Nanobody variants against a putative adenylate kinase

The target is a putative adenylate kinase from Desulfurococcaceae. The site combines helices, strands and loops, and presents both nonpolar and charged side chains.

Target sequence: MGMLIVIAGTPGTGKTSVSRELSLITGLPVVDLGSFALEKGFIVDFDYERNSYVVDEDALSQSIVELASKSESDLIVSTLYPEILKPEIVRYVFVLRTHPLILEKRLEAKNWSRRKINENIMAEILGVVSYNAVEAFGEEKVFEVDTSNTTPREAAEMISRIMSGVEAVKPGVRVDWLLLLPVEVVSRFKDYE

Starting nanobody (VHH) sequence: QVQLVESGGGLVQAGGSLRLSCAASGRPVSGFAVAWFRRAPGKEREFVAAIYGRRGRTYYTDSVKGRFTISRDHAKNTVSLQMNSLRPEDTAVYYCAAIVPGIRTDDFSTSWGQGTRVTVSA

Backbone model:
């Protein structure tokens, strides 16, 4: 039975590219949770207020357990919503963190409204993914990796070193943008209009 | 899925107090960030306060610091906004909002309540 190595983060932090590089380093397969949900038919509705798909979360979670139970290796799972995964099959959660001003530049390359960019940068500022991961899996399984000024390969190499015990990194939420950023930077992203 | 319902709005004189409540269903409030926004007549919706993180960290816009307090009650699955020393410029429709992950779309989006009206008379 394989265990899950989760690569998590807000949009633009590098989940997809870091997962790919980690797969190249480790030989482990990658599951993109959003693609998996679509391919397996777990999309059950559309939420017009949020402009977002509704997912059958219990079915998706159970299907991942089944996939892991049949796997002879660990699986890399890429998602912004790691807390949907069963804690007993999660080995690590690596939360990618990106400086909000750098993240803004990355998200501006997407065809998104300013409101949607601000919503997602504010999610990074508040640390939503990290705090949710700690609550679901415990502090000791969660490690933050800064992707502000690193290549996807460099981030994946750091992750590999943490998993093998070569790198001594403290687990838990270590990045608190509200403490680190000037008030005027945070104010830039408060307008969800 | 999370659904939000605000209550506690009303008419109050300047200097008075009101307590707004946001009842969440579908998910525990401890697991995500909840914020209050407000829309004054003729203005855009603006951020007021947020509560987030396991330890219930809080953040307030400058104009309400020291007057407003955001809190959450895990047993009732609610988030509250205690508003003291109210001023006429606090008159607005107040909305609670949850920052909700979209697994397929790979984005966060805001789930809004219907709003509750607060009127502060001079």
């Amino acid at each position: 039975m394989g265990m899950l190595i989760v690569i998590a983060g807000t949009p633009g932090t590098g989940k997809t590219s870091v997962s790919r590089e980690l797969s190249l380093i480790t030989g482990l397969p990658v599951v993109d949770l959003g693609s998996f949900a679509l391919e397996k038919g777990f999309i059950v509705d559309f939420d017009y207020e949020r402009n977002s798909y509704v997912v059958d979360e219990d079915a998706l979670s159970q299907s991942i357990v089944e996939l892991a139970s049949k796997s002879e290796s660990d699986l890399i799972v890429s998602t912004l919503y790691p807390e949907i995964l069963k804690p007993e099959i999660v080995r690590y959660v690596f939360v990618l963190r990106t400086h909000p001003l750098i993240l803004e530049k990355r998200l501006e390359a997407k065809n998104w409204s300013r409101r949607k960019i601000n919503e997602n940068i504010m999610a990074e500022i508040l640390g939503v993914v990290s705090y949710n991961a700690v609550e679901a899996f415990g502090e000791e399984k969660v490690f933050e990796v800064d992707t502000s000024n690193t290549t996807p390969r460099e981030a994946a190499e750091m992750i590999s070193r943490i998993m093998s015990g070569v790198e001594a990194v403290k687990p838990g939420v270590r990045v608190d943008w509200l403490l680190l950023l000037p008030v005027e930077v945070v104010s830039r992203f408060k307008d969800y209009e | 899925q999370v659904q939000l319902v605000e209550s506690g709005g009303g008419l109050v004189q300047a200097g008075g107090s009101l307590r707004l409540s946001c009842a969440a269903s579908g998910r525990p409030v401890s697991g995500f960030a909840v914020a209050w926004f407000r829309r004054a007549p003729g203005k855009e919706r603006e951020f007021v306060a947020a509560i987030y993180g396991r330890r219930g960290r809080t953040y307030y816009t400058d104009s309400v610091k020291g007057r407003f307090t955001i809190s959450r009650d895990h047993a009732k699955n609610t988030v509250s906004l205690q508003m003291n020393s109210l001023r006429p410029e606090d008159t607005a429709v107040y909305y609670c909002a949850a920052i909700v992950p979209g697994i397929r779309t790979d984005d966060f989006s805001t789930s809004w309540g219907q709003g509750t009206r607060v009127t502060v008379s001079a």

All structures and binding effects described here are computed, and confirming them would take experiments. Residues are numbered sequentially along each chain, without an antibody scheme.

In the starting design, CDR3 supplies most of the interface, reaching target residues that include Lys15, Tyr53, Tyr81 and Ala123. CDR1 meets target Glu57 and Tyr81, CDR2 lies against target Leu126 and Asp176, and the framework touches the target's C-terminal end. Each candidate is built on the running best, initially this design, and compared with it.

Arg55→Lys/Arg104→Val increases predicted affinity. Position 55 in CDR2 has no steady target contact with either residue. In CDR3, Arg104 stretches across target Gly34, Leu38, Ile43 and Tyr53, whereas valine touches only Tyr53. Elsewhere, binder Arg45 gains a salt bridge to target Glu193, and binder Ile99 reaches target Ala123. Removing a charge from a largely nonpolar patch may be favorable, but neither mutation is tested alone. Both are carried forward.

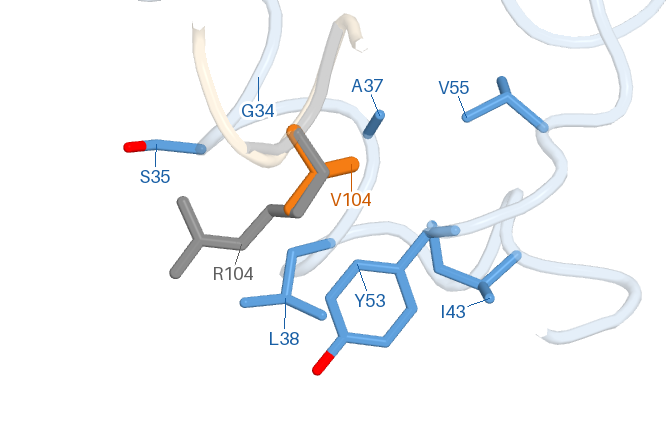
Arg104→Val, with the old side chain in gray, the new one in orange, and target residues including Leu38, Ile43 and Tyr53 in blue. Throughout, dashed lines are the polar contacts of just the one model drawn; the text goes by what most predictions agree on, which may be fewer bonds.

With Val104→Leu/Phe108→Thr, both in CDR3, predicted affinity decreases sharply. Leucine extends beyond target Tyr53 to Ala37, Leu38, Ile43 and Val55. Phe108 occupies a pocket lined by target Thr10, Pro11, Leu80, Ala123, Val128 and Val129, and of these threonine retains only Ala123, although it adds a hydrogen bond to target Asn120. Emptying this pocket is a plausible cost, but the pair does not isolate it. Neither mutation is kept.

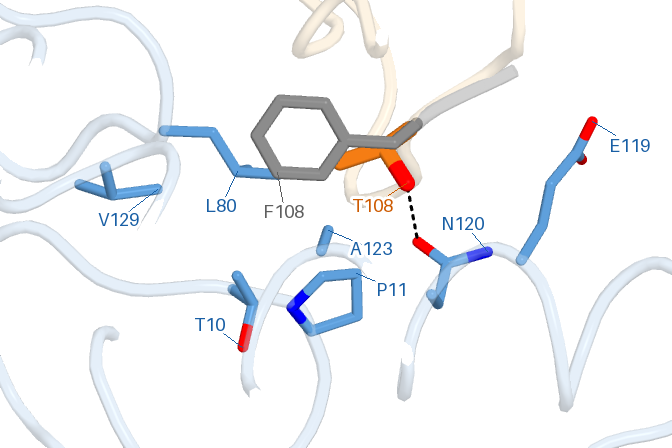
Phe108→Thr among target Thr10, Pro11, Leu80, Asn120 and Ala123.

Ser109→Thr leaves predicted affinity about the same. Both CDR3 side chains rest against target Arg50 and form a hydrogen bond with it, so the extra methyl group appears to add little. The running best keeps serine.

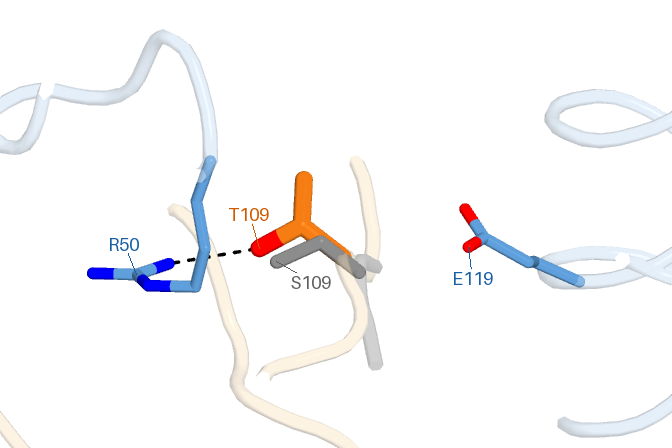
Ser109→Thr beside target Arg50 and Glu119.

Phe108→Ile is predicted to be harmful. Isoleucine preserves the backbone hydrogen bond to target Asn120 and still touches Thr10, Pro11, Leu80 and Ala123, but falls short of Val128 and Val129. Threonine also misses these valines, suggesting that the pocket needs the reach of the aromatic ring as well as its nonpolar character. Phenylalanine stays.

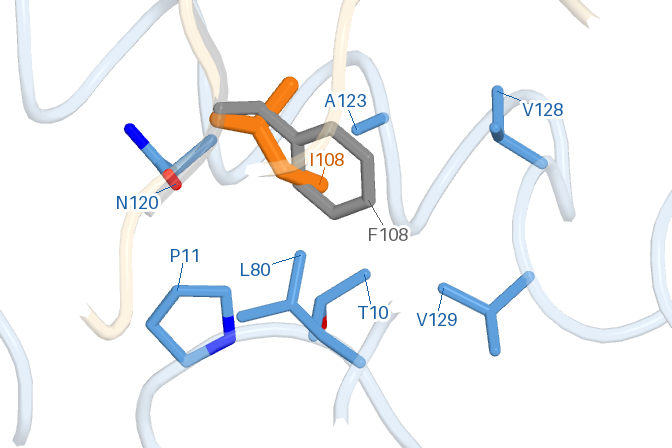
Phe108→Ile with target Pro11, Leu80, Ala123, Val128 and Val129.

In CDR2, Arg54→Leu is expected neither to help nor to hurt. Arginine only skirts target Tyr131, Val134, Glu135 and Glu139, while leucine settles against Val134 and Glu135. Closer packing may be offset by the loss of a positive charge near the glutamates. The mutation is not retained.

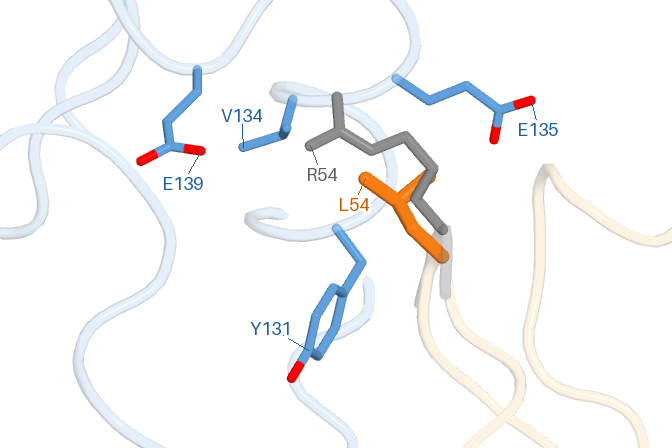
Arg54→Leu near target Tyr131, Val134, Glu135 and Glu139.

Gly102→His in CDR3 brings a large increase in predicted affinity. Glycine scarcely reaches target Ser52 and Leu80, whereas histidine lies against Ser52 on a strand. The nanobody also shifts: its Gln1, Ala33 and Phe47 meet target Arg50, Val128 and Leu126, respectively, while some framework contacts with the target's C-terminal end disappear. The benefit may therefore come from the new placement as well as the added ring. This candidate becomes the running best.

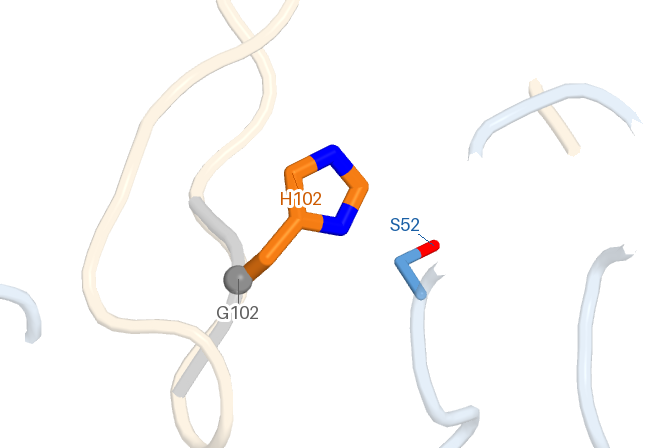
Gly102→His next to target Ser52.

Phe32→Leu in CDR1 is predicted to be very harmful. Neither residue steadily touches the target, so direct contacts do not explain the result. Binder Ile99 loses contact with target Ala123 and Leu126, which could mean that the phenyl ring supports CDR3 from within the nanobody. Phe32 is retained.

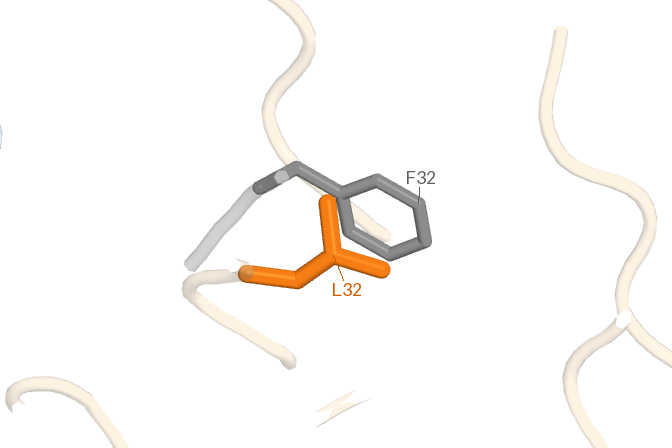
Phe32→Leu, with no target residue close enough to be drawn.

Predicted affinity decreases greatly with Ile103→Leu/Thr110→Asn in CDR3. Leucine keeps the contacts of isoleucine with target Leu33, Leu60 and Tyr81, and adds Gly34. Thr110 lies against target Glu119 and makes a backbone hydrogen bond to it, but asparagine only grazes that residue. The cost could arise from this loosening or from altered branching at position 103. Both mutations are dropped.

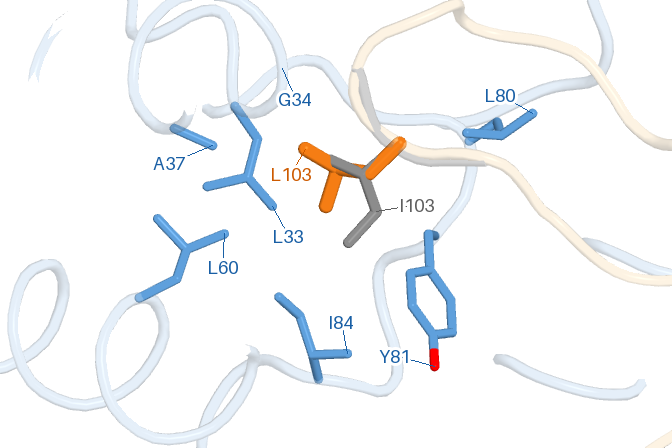
Ile103→Leu among target Leu33, Gly34, Leu60 and Tyr81.

Ser109→Asp/Ser111→Glu is expected to hurt considerably. Both CDR3 serines contact target Arg50, and both replacements form salt bridges with it. However, Asp109 sits near the similarly charged target Glu119, and binder Thr110 loses its backbone hydrogen bond to that glutamate. Repulsion and the cost of stripping water from carboxylates may outweigh the new ion pairs. The serines remain.

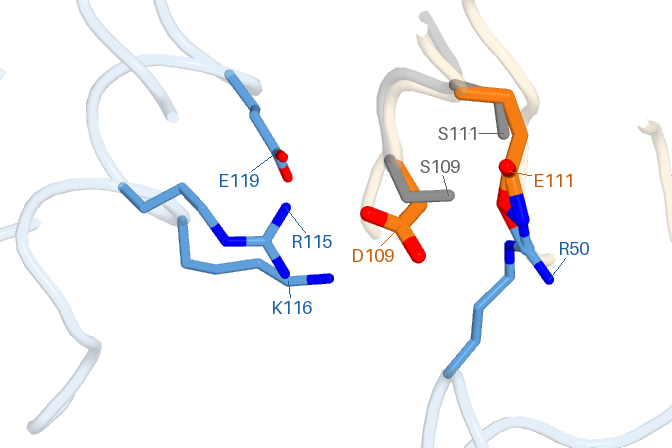
Ser109→Asp/Ser111→Glu with target Arg50, Arg115, Lys116 and Glu119.

The CDR2 pair Arg57→Gly/Tyr59→Phe decreases predicted affinity. Glycine gives up the arginine's contact with target Tyr131 and makes a backbone hydrogen bond to Glu135. Phenylalanine, lacking the tyrosine hydroxyl, loses the hydrogen bond to target Asp176 and most of the contact with Asp176 and Leu178. Either mutation could be responsible, and the running best is unchanged.

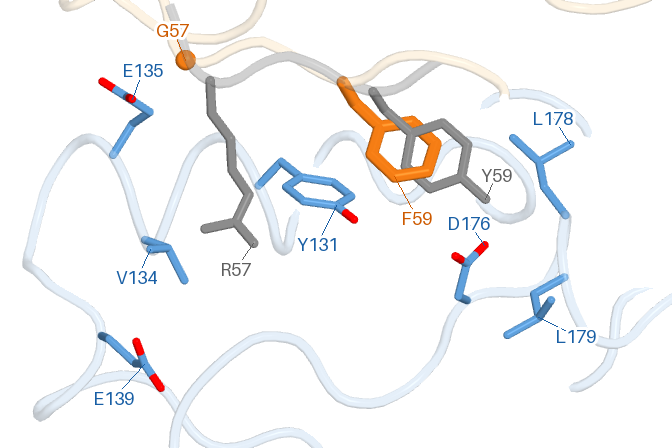
Arg57→Gly/Tyr59→Phe near target Tyr131, Glu135, Asp176 and Leu178.

For Ile99→Leu, near the start of CDR3, predicted affinity decreases steeply. Isoleucine sits against target Ala123, Leu126 and Val128; leucine keeps Ala123 but otherwise meets Glu119 and Tyr192. The nanobody moves, separating its Ala33 and Phe47 from target Val128 and Leu126. Because the side chains are isomers, their branching probably matters for seating the binder on this helical surface. Isoleucine stays.

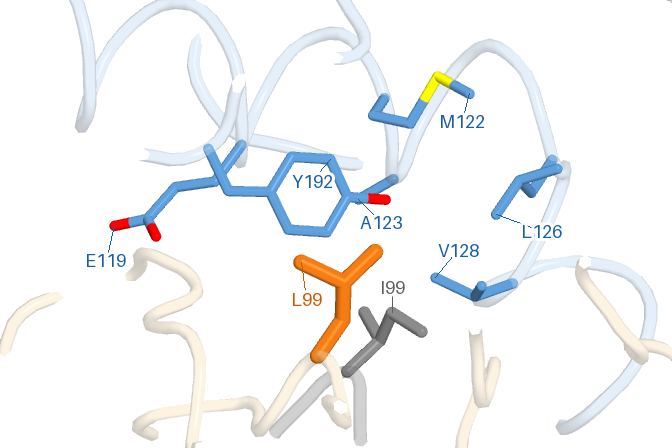
Ile99→Leu with target Glu119, Ala123, Leu126, Val128 and Tyr192.

Arg57→Thr is predicted to be helpful. Threonine maintains the contact that arginine makes with target Tyr131 and adds backbone and side-chain hydrogen bonds to Glu135. A short hydroxyl-bearing side chain seems well suited to engaging both helical residues, which glycine in the earlier pair does not do. The mutation joins the running best.

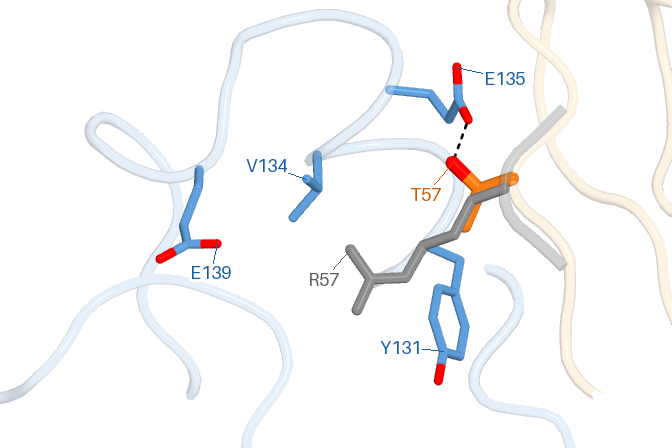
Arg57→Thr beside target Tyr131, Val134, Glu135 and Glu139.

Val104→Leu, now alone, has little effect on predicted affinity. Valine here touches target Leu38 and Tyr53, and leucine adds Val55, but binder His102 and Asp106 lose contact with target Ser52 and Leu80, respectively. These changes may cancel. The result points to Phe108→Thr as the likely cost in the earlier pair, although the background differs. Valine is kept.

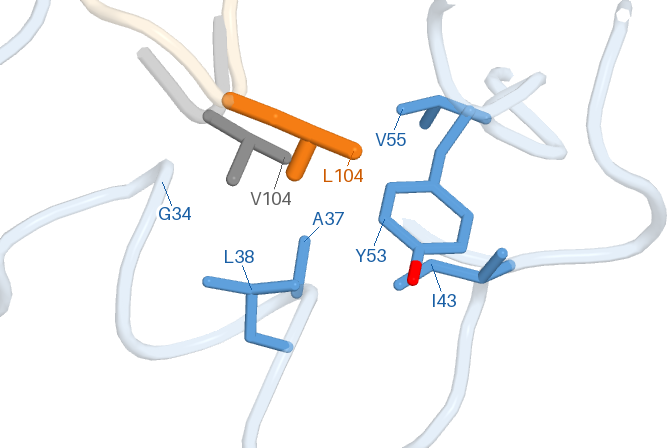
Val104→Leu among target Leu38, Ile43, Tyr53 and Val55.

Thr105→Asp/Thr110→Ile in CDR3 is predicted to be harmless but offers no gain. Aspartate stays against target Ser52 and adds a hydrogen bond to the Tyr53 backbone. Isoleucine trades a hydrogen bond with target Asp191 for contact with Met122, while preserving the backbone bonds to Arg50 and Glu119, which may explain the tolerance. Neither mutation is adopted.

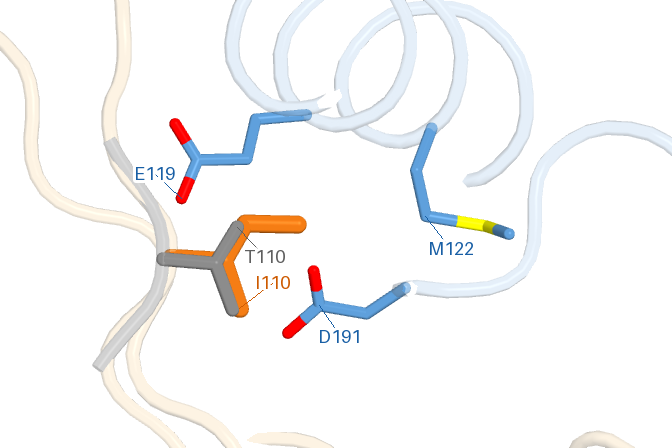
Thr110→Ile beside target Glu119, Met122 and Asp191.

Predicted affinity is essentially unchanged by Gly53→Lys/Thr110→Lys. In CDR2, Lys53 replaces a backbone hydrogen bond to target Asn132 with one to Glu135, bonds to Tyr81 and forms a salt bridge with Glu83. Lys110 pairs with target Asp191 and keeps the backbone bond to Glu119, though not to Arg50. Binder Arg27 loses its salt bridge to target Glu57, so gains and losses may balance. The running best stands.

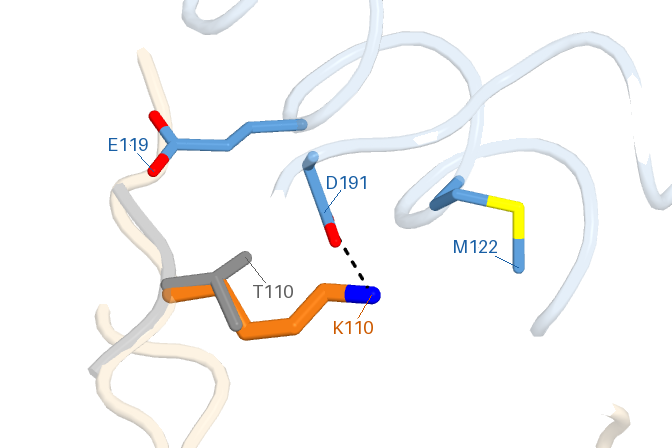
Thr110→Lys with target Glu119, Met122 and Asp191.

Thr105→Ser is expected to make little difference. Removing the methyl group leaves only a glancing contact with target Ser52, suggesting that the threonine's packing there contributes little. The mutation is not carried forward.

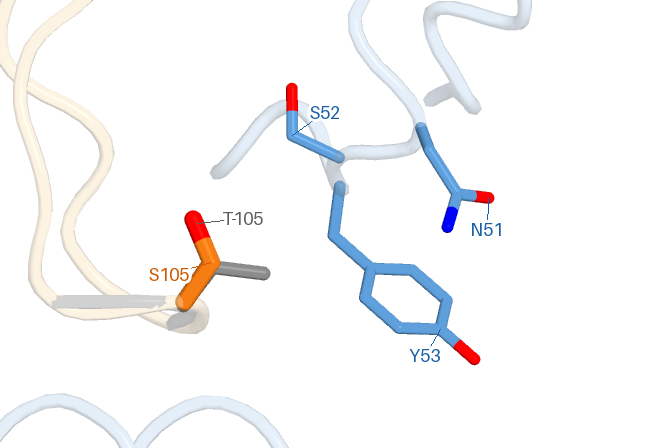
Thr105→Ser near target Asn51, Ser52 and Tyr53.

With Asp107→Ser/Thr110→Ile, predicted affinity holds roughly level. Serine gives up the aspartate's salt bridge to target Lys116 and its close contact with target Trp112. Isoleucine again reaches target Met122 and keeps the backbone bond to Glu119. The salt bridge may be dispensable, or its loss may be compensated. Neither mutation is kept.

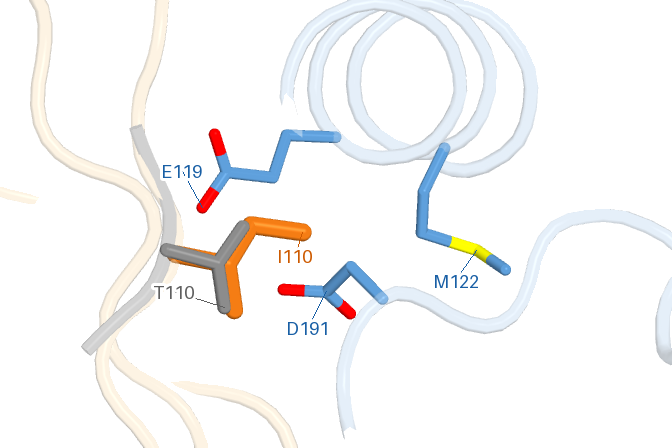
Thr110→Ile alongside target Glu119, Met122 and Asp191.

The best design overall carries Arg55→Lys/Arg57→Thr/Gly102→His/Arg104→Val. Its predicted affinity is much higher than that of the starting design, and its interface is modelled with confidence.

Final sequence: QVQLVESGGGLVQAGGSLRLSCAASGRPVSGFAVAWFRRAPGKEREFVAAIYGRKGTTYYTDSVKGRFTISRDHAKNTVSLQMNSLRPEDTAVYYCAAIVPHIVTDDFSTSWGQGTRVTVSA

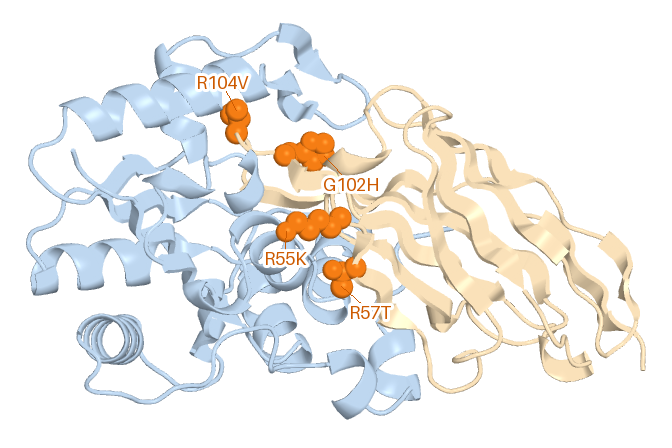
The final complex, with the target in pale blue, the binder in pale orange and the side chains that differ from the start as orange spheres.

The predictions favor a binder whose CDR3 closely fits the target's nonpolar surfaces. They prefer aromatic Phe108 reaching target Val128 and Val129, and beta-branched Ile99 against target Leu126 and Val128. They also favor His102 beside target Ser52 and, in CDR2, the short polar Thr57 between target Tyr131 and Glu135. Support is less direct, coming from paired mutations, for Ile103 against target Leu33 and Tyr81, an aliphatic residue at binder position 104, and the Tyr59 hydroxyl at target Asp176. Binder position 110 accepts varied side chains in the candidates that preserve its backbone bond to target Glu119, and position 105 is also tolerant.

The changes to avoid, on these predictions, are shrinking binder Phe108, replacing Ile99 or the noncontacting Phe32 with leucine, and making positions 109 and 111 acidic together. Additional salt bridges do not reliably increase predicted affinity at this site.